# Shaping an antibody against EEF1B2

The target was EEF1B2 isoform 6: MGFGDLKSPAGLQVLNDYLADKSYIEGYVPSQADVAVFEAVSGPPPADLCHALRWYNHIKSYEKEKAR

The starting Fv, with its heavy (HC) and light (LC) chains each numbered sequentially: VH: EVQLLESGGGLVQPGGSLRLSCAASGFSFSTYAMSWVRQAPGKGLEWVSSIFGLTKTSYYADSVKGRFTISRDNSKNTLYLQMNSLRAEDTAVYYCARDDSSILPEPNNEPVWGQGTTVTVSS VL: QAVLTQPASLSASPGASASLTCTLRSGISVGDYNIYWYQQKPGSPPQYLLRYKSDSDKQQGSGVPSRFSGSKDASANAGILLISGLQSEDEADYYCMIGLDDADVFGGGTKLTVL

In silico complex, binder last:
Amino acid sequence: MGFGDLKSPAGLQVLNDYLADKSYIEGYVPSQADVAVFEAVSGPPPADLCHALRWYNHIKSYEKEKAR
Amino acid sequence: EVQLLESGGGLVQPGGSLRLSCAASGFSFSTYAMSWVRQAPGKGLEWVSSIFGLTKTSYYADSVKGRFTISRDNSKNTLYLQMNSLRAEDTAVYYCARDDSSILPEPNNEPVWGQGTTVTVSS
Amino acid sequence: QAVLTQPASLSASPGASASLTCTLRSGISVGDYNIYWYQQKPGSPPQYLLRYKSDSDKQQGSGVPSRFSGSKDASANAGILLISGLQSEDEADYYCMIGLDDADVFGGGTKLTVL
């Protein structure tokens, strides 16, 4: 699934629309696809892209939970 | 087979600098938190620094804050420790360690340690 | 005040059991943390043994014999590593470790002698 340039507003919009009904890029658990997309966006998406931002914070939260 | 191989240790004078590397293989490096742990001769284990895989959020022991910088290059599967303003008390074997947690579901997740690289800070 | 306290040494006979303690300082509750245990023999890096949070949340390291087990003593605010059926190769240094929010912390280590 191609999102274009995930550092651009257009690519982030495509990602946001894709994630409207998904918790993960692929499937129902974190996968390599989530890792790859997370690295490509290079930081939290803008707040008006609420699905992408929700997904970004969800993936990020796994690091804090595992630390304990 | 999970492998961690440290390098870059050596003899350095006080006030000097050294950069340690840890080459990782056999696992998804970018999803694991990584740490440096040191052991001075005849002493116990001392945690030095940790870095998360994705956010690269980093933490340091008080004894090294402001002098040491942990970093990683996920494209090269390599962890680094830049050590500046070295002191005699920094003399130790430095171990690279992988945390037992990944953001990906993994069977048999457990901490993994390298063989260590020796740093000697002496006049 | 050290975050984790371990006795410096412990002796036990072959075939017996050794109970190694890792006491958390006041203000840090043992119930909240995974307690990690490592074994180190002279000239070698530390080796992971196990972690214990609760009976339903624990992990034995790969290849670690079942005679090594973890538990907690809440009244003592301590993690416990139990080694049963002691063998001479169990003679080693043993470290506990916990992950705090912004630091990992090791205990000072216990030297176990089997004699």

All structures, and every verdict on whether binding rose, fell or held, were computed rather than measured.

## The light chain edge and CDR-H2

The first design made the substitution LC Y33H in CDR-L1, where the tyrosine grazed target R68. With it introduced, predicted binding held steady, so the starting design remained the parent. The histidine found no lasting contact, suggesting that this position contributed little.

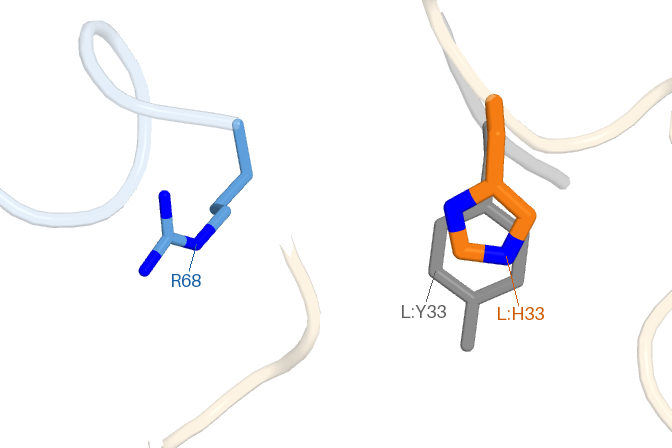
LC Y33H near target R68, with the old side chain gray, the new one orange and target residues blue. Each close-up shows one of several predicted models, with close polar atoms joined by dashes; the text counts only contacts that most of the models share.

Next came HC T55I + LC D101E. The CDR-H2 threonine touched target K60 and hydrogen-bonded to E63 through backbone and side chain, while the CDR-L3 aspartate formed a salt bridge with target R68. Together the substitutions weakened predicted binding and were dropped. No reliable pose emerged; losing the hydroxyl was one possible cause.

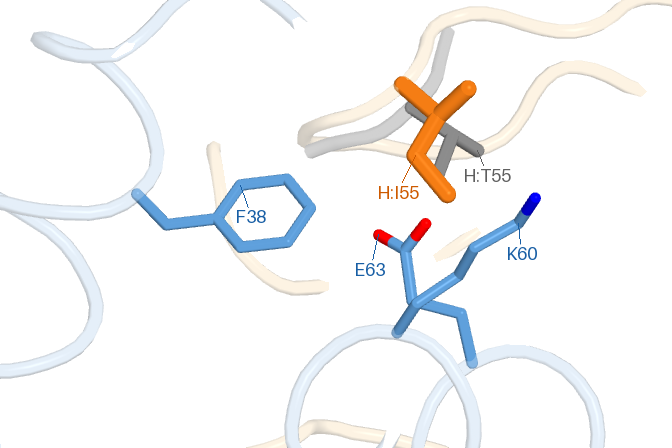
HC T55I beside target F38, K60 and E63.

HC F52L + HC T55S changed that threonine again, along with a CDR-H2 phenylalanine resting on target E63 and A67. Relative to the parent, modelled binding improved, and both were kept. The leucine met target E63 and K64, the serine preserved the hydrogen bonds, and LC D102 gained a salt bridge to target K64. Smaller side chains may have let the loop settle better, despite some contacts lost elsewhere.

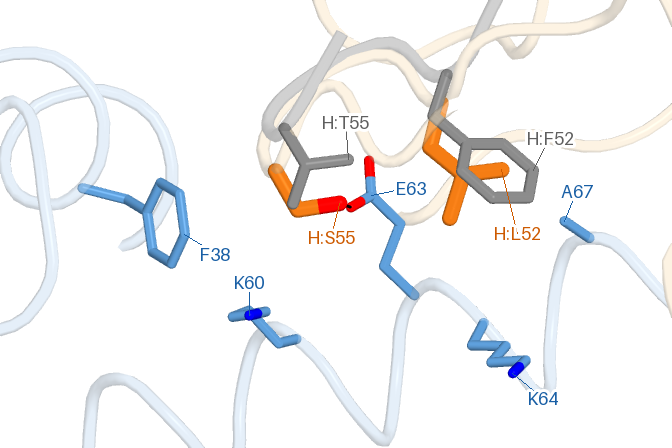
HC F52L + HC T55S with target F38, K60, E63, K64 and A67.

HC S55T alone restored the threonine against target K60 and E63. This variant was predicted to lose affinity, so serine stayed. The local hydrogen bonds survived, but HC L52 and LC D102 lost target K64, and HC L54 lost target V35. The extra methyl group apparently altered how the loop sat.

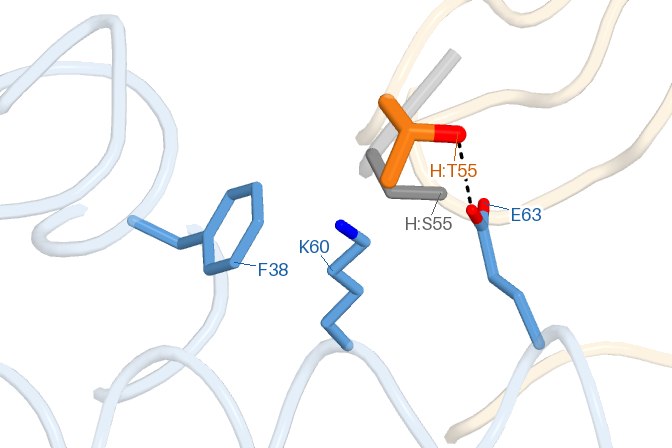
HC S55T beside target F38, K60 and E63.

HC L54W replaced a leucine that lay against target V35, F38 and E39, its backbone hydrogen-bonded to E63. By the model's reckoning, this was a far weaker binder, and it was discarded. It could not be placed reliably, perhaps because the indole was too large for that patch.

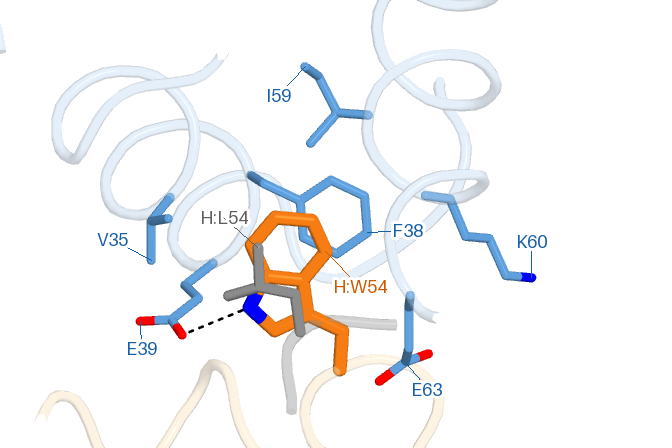
HC L54W among target V35, F38, E39, I59, K60 and E63.

Farther along CDR-H2, HC T57I changed a threonine with no persistent target contact. Introducing it gave tighter predicted binding and a new parent. The isoleucine only brushed target K60 and K64, and the LC D102 salt bridge disappeared, so the contacts did not explain the gain.

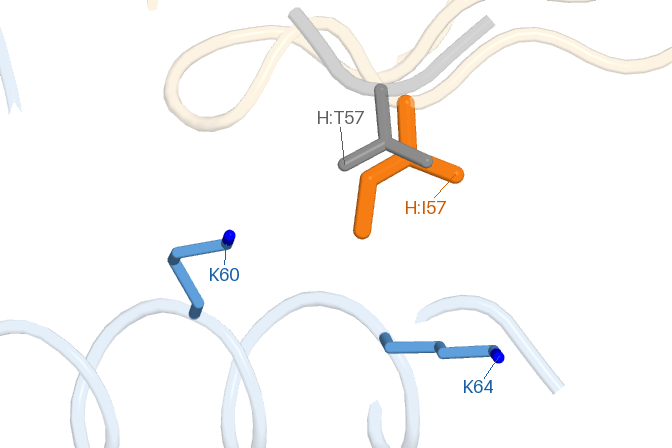
HC T57I near target K60 and K64.

## CDR-H1 and its neighbouring loops

HC S30N + HC T31S altered CDR-H1, where the serine skimmed target V35 and E39 and the threonine leaned on V35. The pair left computed binding about as it was and was not adopted. HC N30 reached target E39 while HC S31 lost its hold on the target, possibly an even trade.

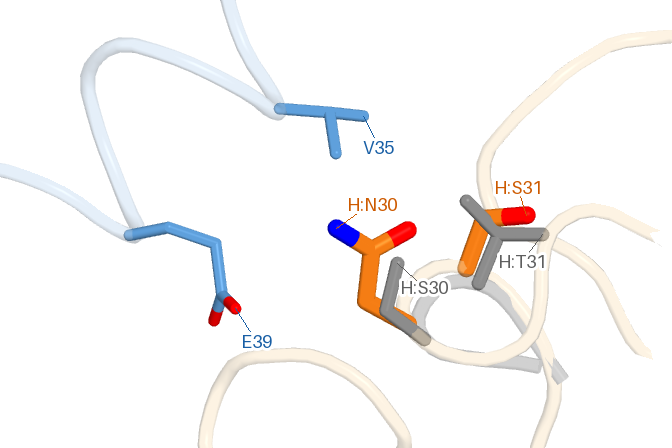
HC S30N + HC T31S beside target V35 and E39.

HC T31F + HC S55E changed the threonine on target V35 and the serine bonded to target E63. Predicted binding deteriorated sharply against the parent, which was retained. There was no trustworthy pose, but a carboxylate beside target E63 would plausibly be repelled, and the new ring may have added crowding.

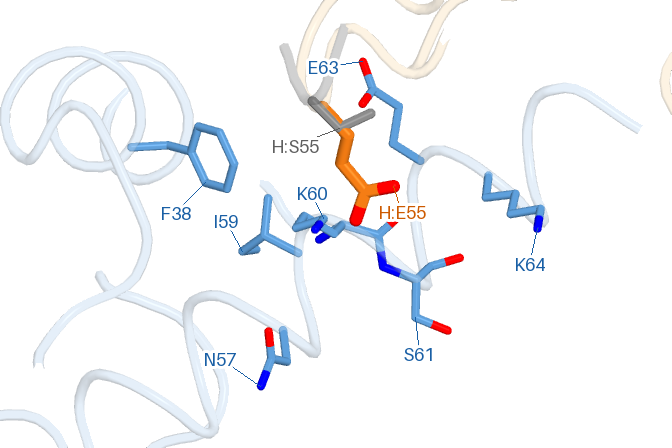
HC S55E, laid onto the parent's pose, near target F38, K60, E63 and K64.

HC L52D + HC S55T replaced the leucine on target E63 and K64, plus the same serine. The variant was predicted to lose much affinity and was set aside. The pose shifted, with the aspartate close to the like charge of target E63. Repulsion probably compounded the cost already seen for threonine.

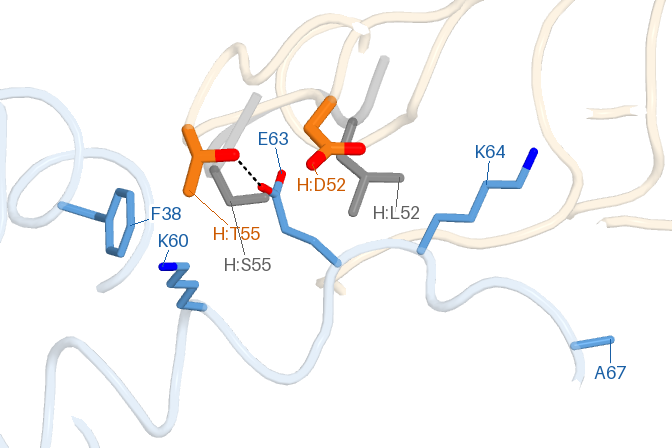
HC L52D + HC S55T with target F38, K60, E63, K64 and A67.

HC G53R + HC L54I changed residues whose backbones bonded to target E63, the leucine also covering target V35, F38 and E39. The model judged this a much weaker binder, and the parent stood. No dependable pose was found. Arginine may not have fitted where glycine did, though the isoleucine's share was unknown.

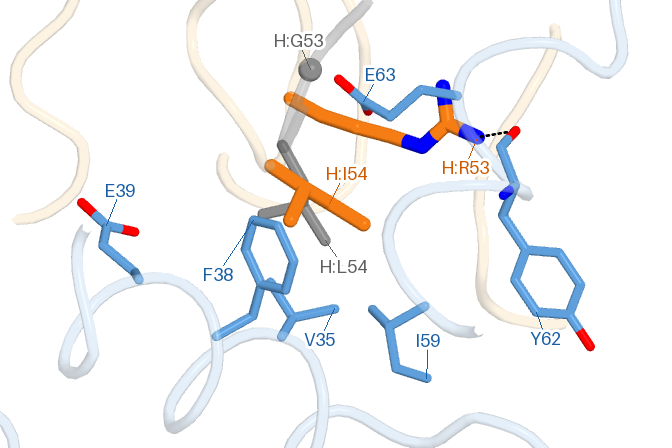
HC G53R + HC L54I among target V35, F38, E39, Y62 and E63.

HC S30W + HC G53S altered that glycine again, together with the serine at the fringe of target V35 and E39. Introducing them gave far looser predicted binding, and neither was kept. Again the pose was unresolved. The loop might need glycine's backbone freedom, but tryptophan's bulk could also have been responsible.

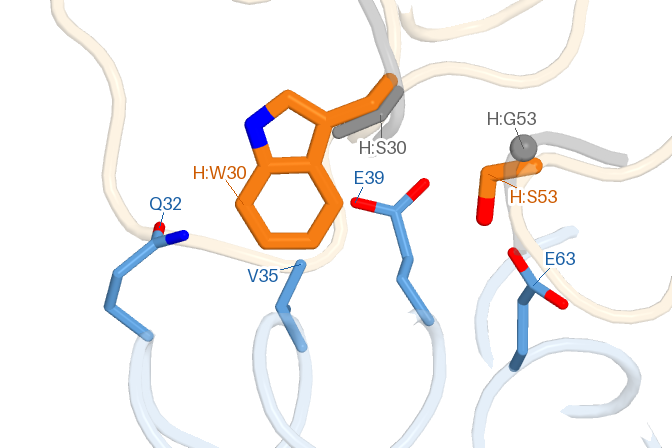
HC S30W + HC G53S, laid onto the parent's pose, near target Q32, V35, E39 and E63.

HC T31Y + HC I103H replaced the threonine on target V35 and a CDR-H3 isoleucine against target P30, Y62 and E63. These substitutions weakened modelled binding and were dropped. In a shifted pose, the tyrosine met target P30, V35 and Y62 and bonded to the backbone of target S31, while the histidine touched target Y62 and K64. CDR-H2 lost packing against target E39, K60 and K64, which may have outweighed those gains.

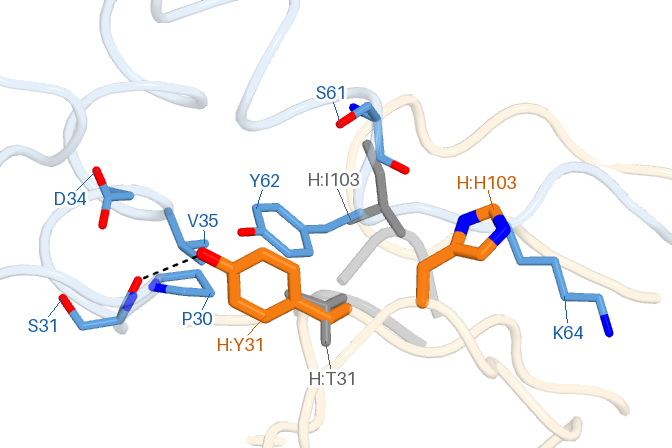
HC T31Y + HC I103H near target P30, S31, V35, Y62 and K64, with the parent laid onto the new pose.

## CDR-H2 and CDR-H3 against the helices

HC L54V + LC N34S shortened the leucine on target V35, F38 and E39 and changed a CDR-L1 asparagine that by then had no stable target contact. Predicted binding improved over the parent, and both were carried forward. The valine nestled against target V35, F38 and E63, keeping its backbone bond, and HC K56 gained a salt bridge to target E39. LC S34 stayed unengaged, making valine the likelier contributor, though neither was tested alone.

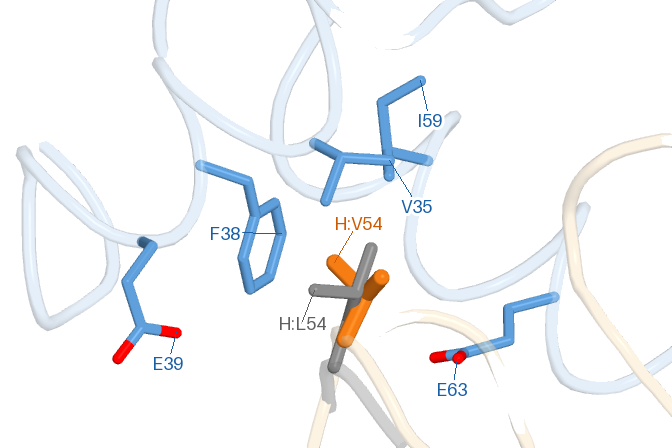
HC L54V among target V35, F38, E39, I59 and E63.

HC S55W replaced the serine that touched target K60 and bonded to E63. The variant was expected to lose a great deal of affinity and was discarded. It had no convincing pose; tryptophan removed the hydroxyl and probably overfilled the site.

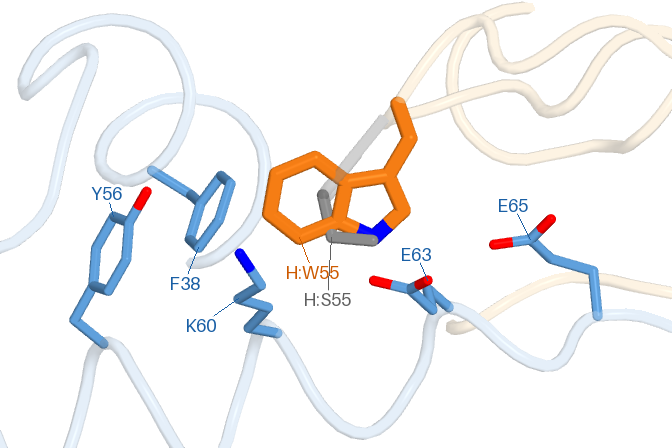
HC S55W near target F38, Y56, K60, E63 and E65.

HC S58T + HC I103L changed an unengaged CDR-H2 serine and the isoleucine on target Y62 and E63. By the model's estimate, this bound about as well as the parent, which stayed. The leucine kept those contacts, adding target P30 and a backbone bond to target K66. Either aliphatic shape seemed acceptable.

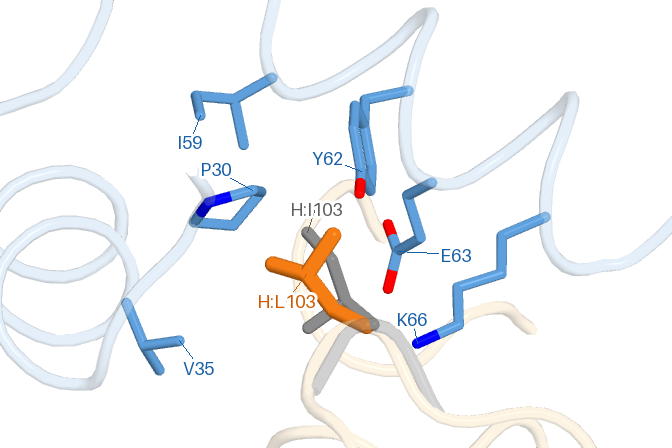
HC I103L near target P30, Y62, E63 and K66.

HC L52F put phenylalanine back in place of the leucine on target E63 and K64. With it, predicted binding loosened, so leucine was retained. The ring held both contacts and added target A67, so the contacts alone did not explain the loss. Leucine may simply have fitted with less strain.

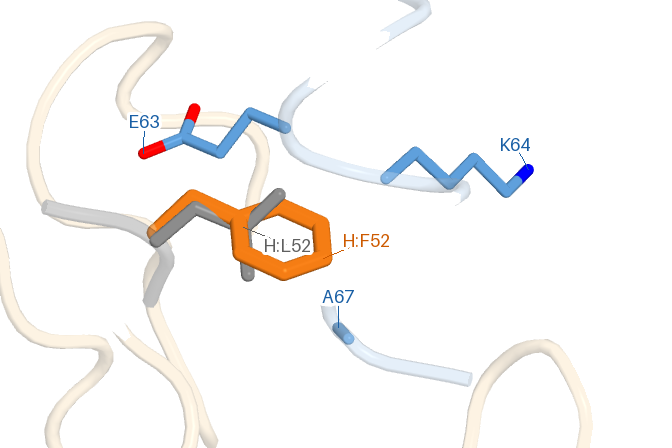
HC L52F beside target E63, K64 and A67.

## The whole interface

The best design carried HC F52L + HC L54V + HC T55S + HC T57I + LC N34S. It had a confidently modelled interface and was predicted to bind far better than the start.

Its sequence: VH: EVQLLESGGGLVQPGGSLRLSCAASGFSFSTYAMSWVRQAPGKGLEWVSSILGVSKISYYADSVKGRFTISRDNSKNTLYLQMNSLRAEDTAVYYCARDDSSILPEPNNEPVWGQGTTVTVSS VL: QAVLTQPASLSASPGASASLTCTLRSGISVGDYSIYWYQQKPGSPPQYLLRYKSDSDKQQGSGVPSRFSGSKDASANAGILLISGLQSEDEADYYCMIGLDDADVFGGGTKLTVL

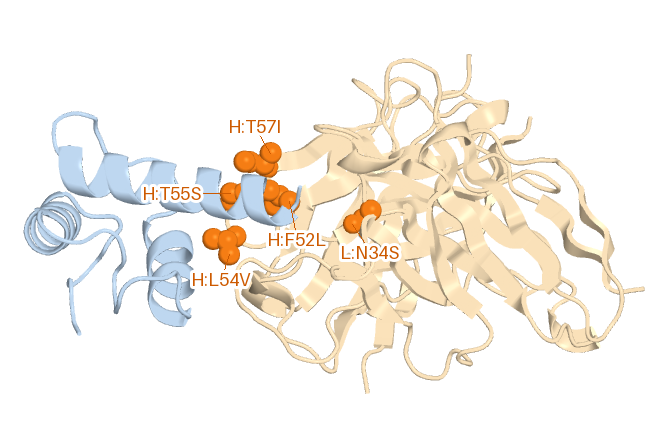
The final complex, with the target pale blue, the binder pale orange and the substituted side chains as orange spheres.

The predictions favored a compact CDR-H2 gathered around target E63, which was held by the backbones of HC G53, HC V54 and HC S55 and by that serine's hydroxyl. They preferred leucine at HC 52, serine over threonine at HC 55, isoleucine at HC 57 and, less certainly, glycine at HC 53 and a small hydrophobic residue at HC 54, facing target V35 and F38. Around this core, HC K56 offered a positive charge to target E39, HC T31 met target V35, and aliphatic residues at HC 103 and HC 104 covered target Y62 and the stretch from P30 to Q32. The changes to avoid were aromatic bulk at HC 52, HC 54 or HC 55 and, judging from paired substitutions, acidic side chains near target E63.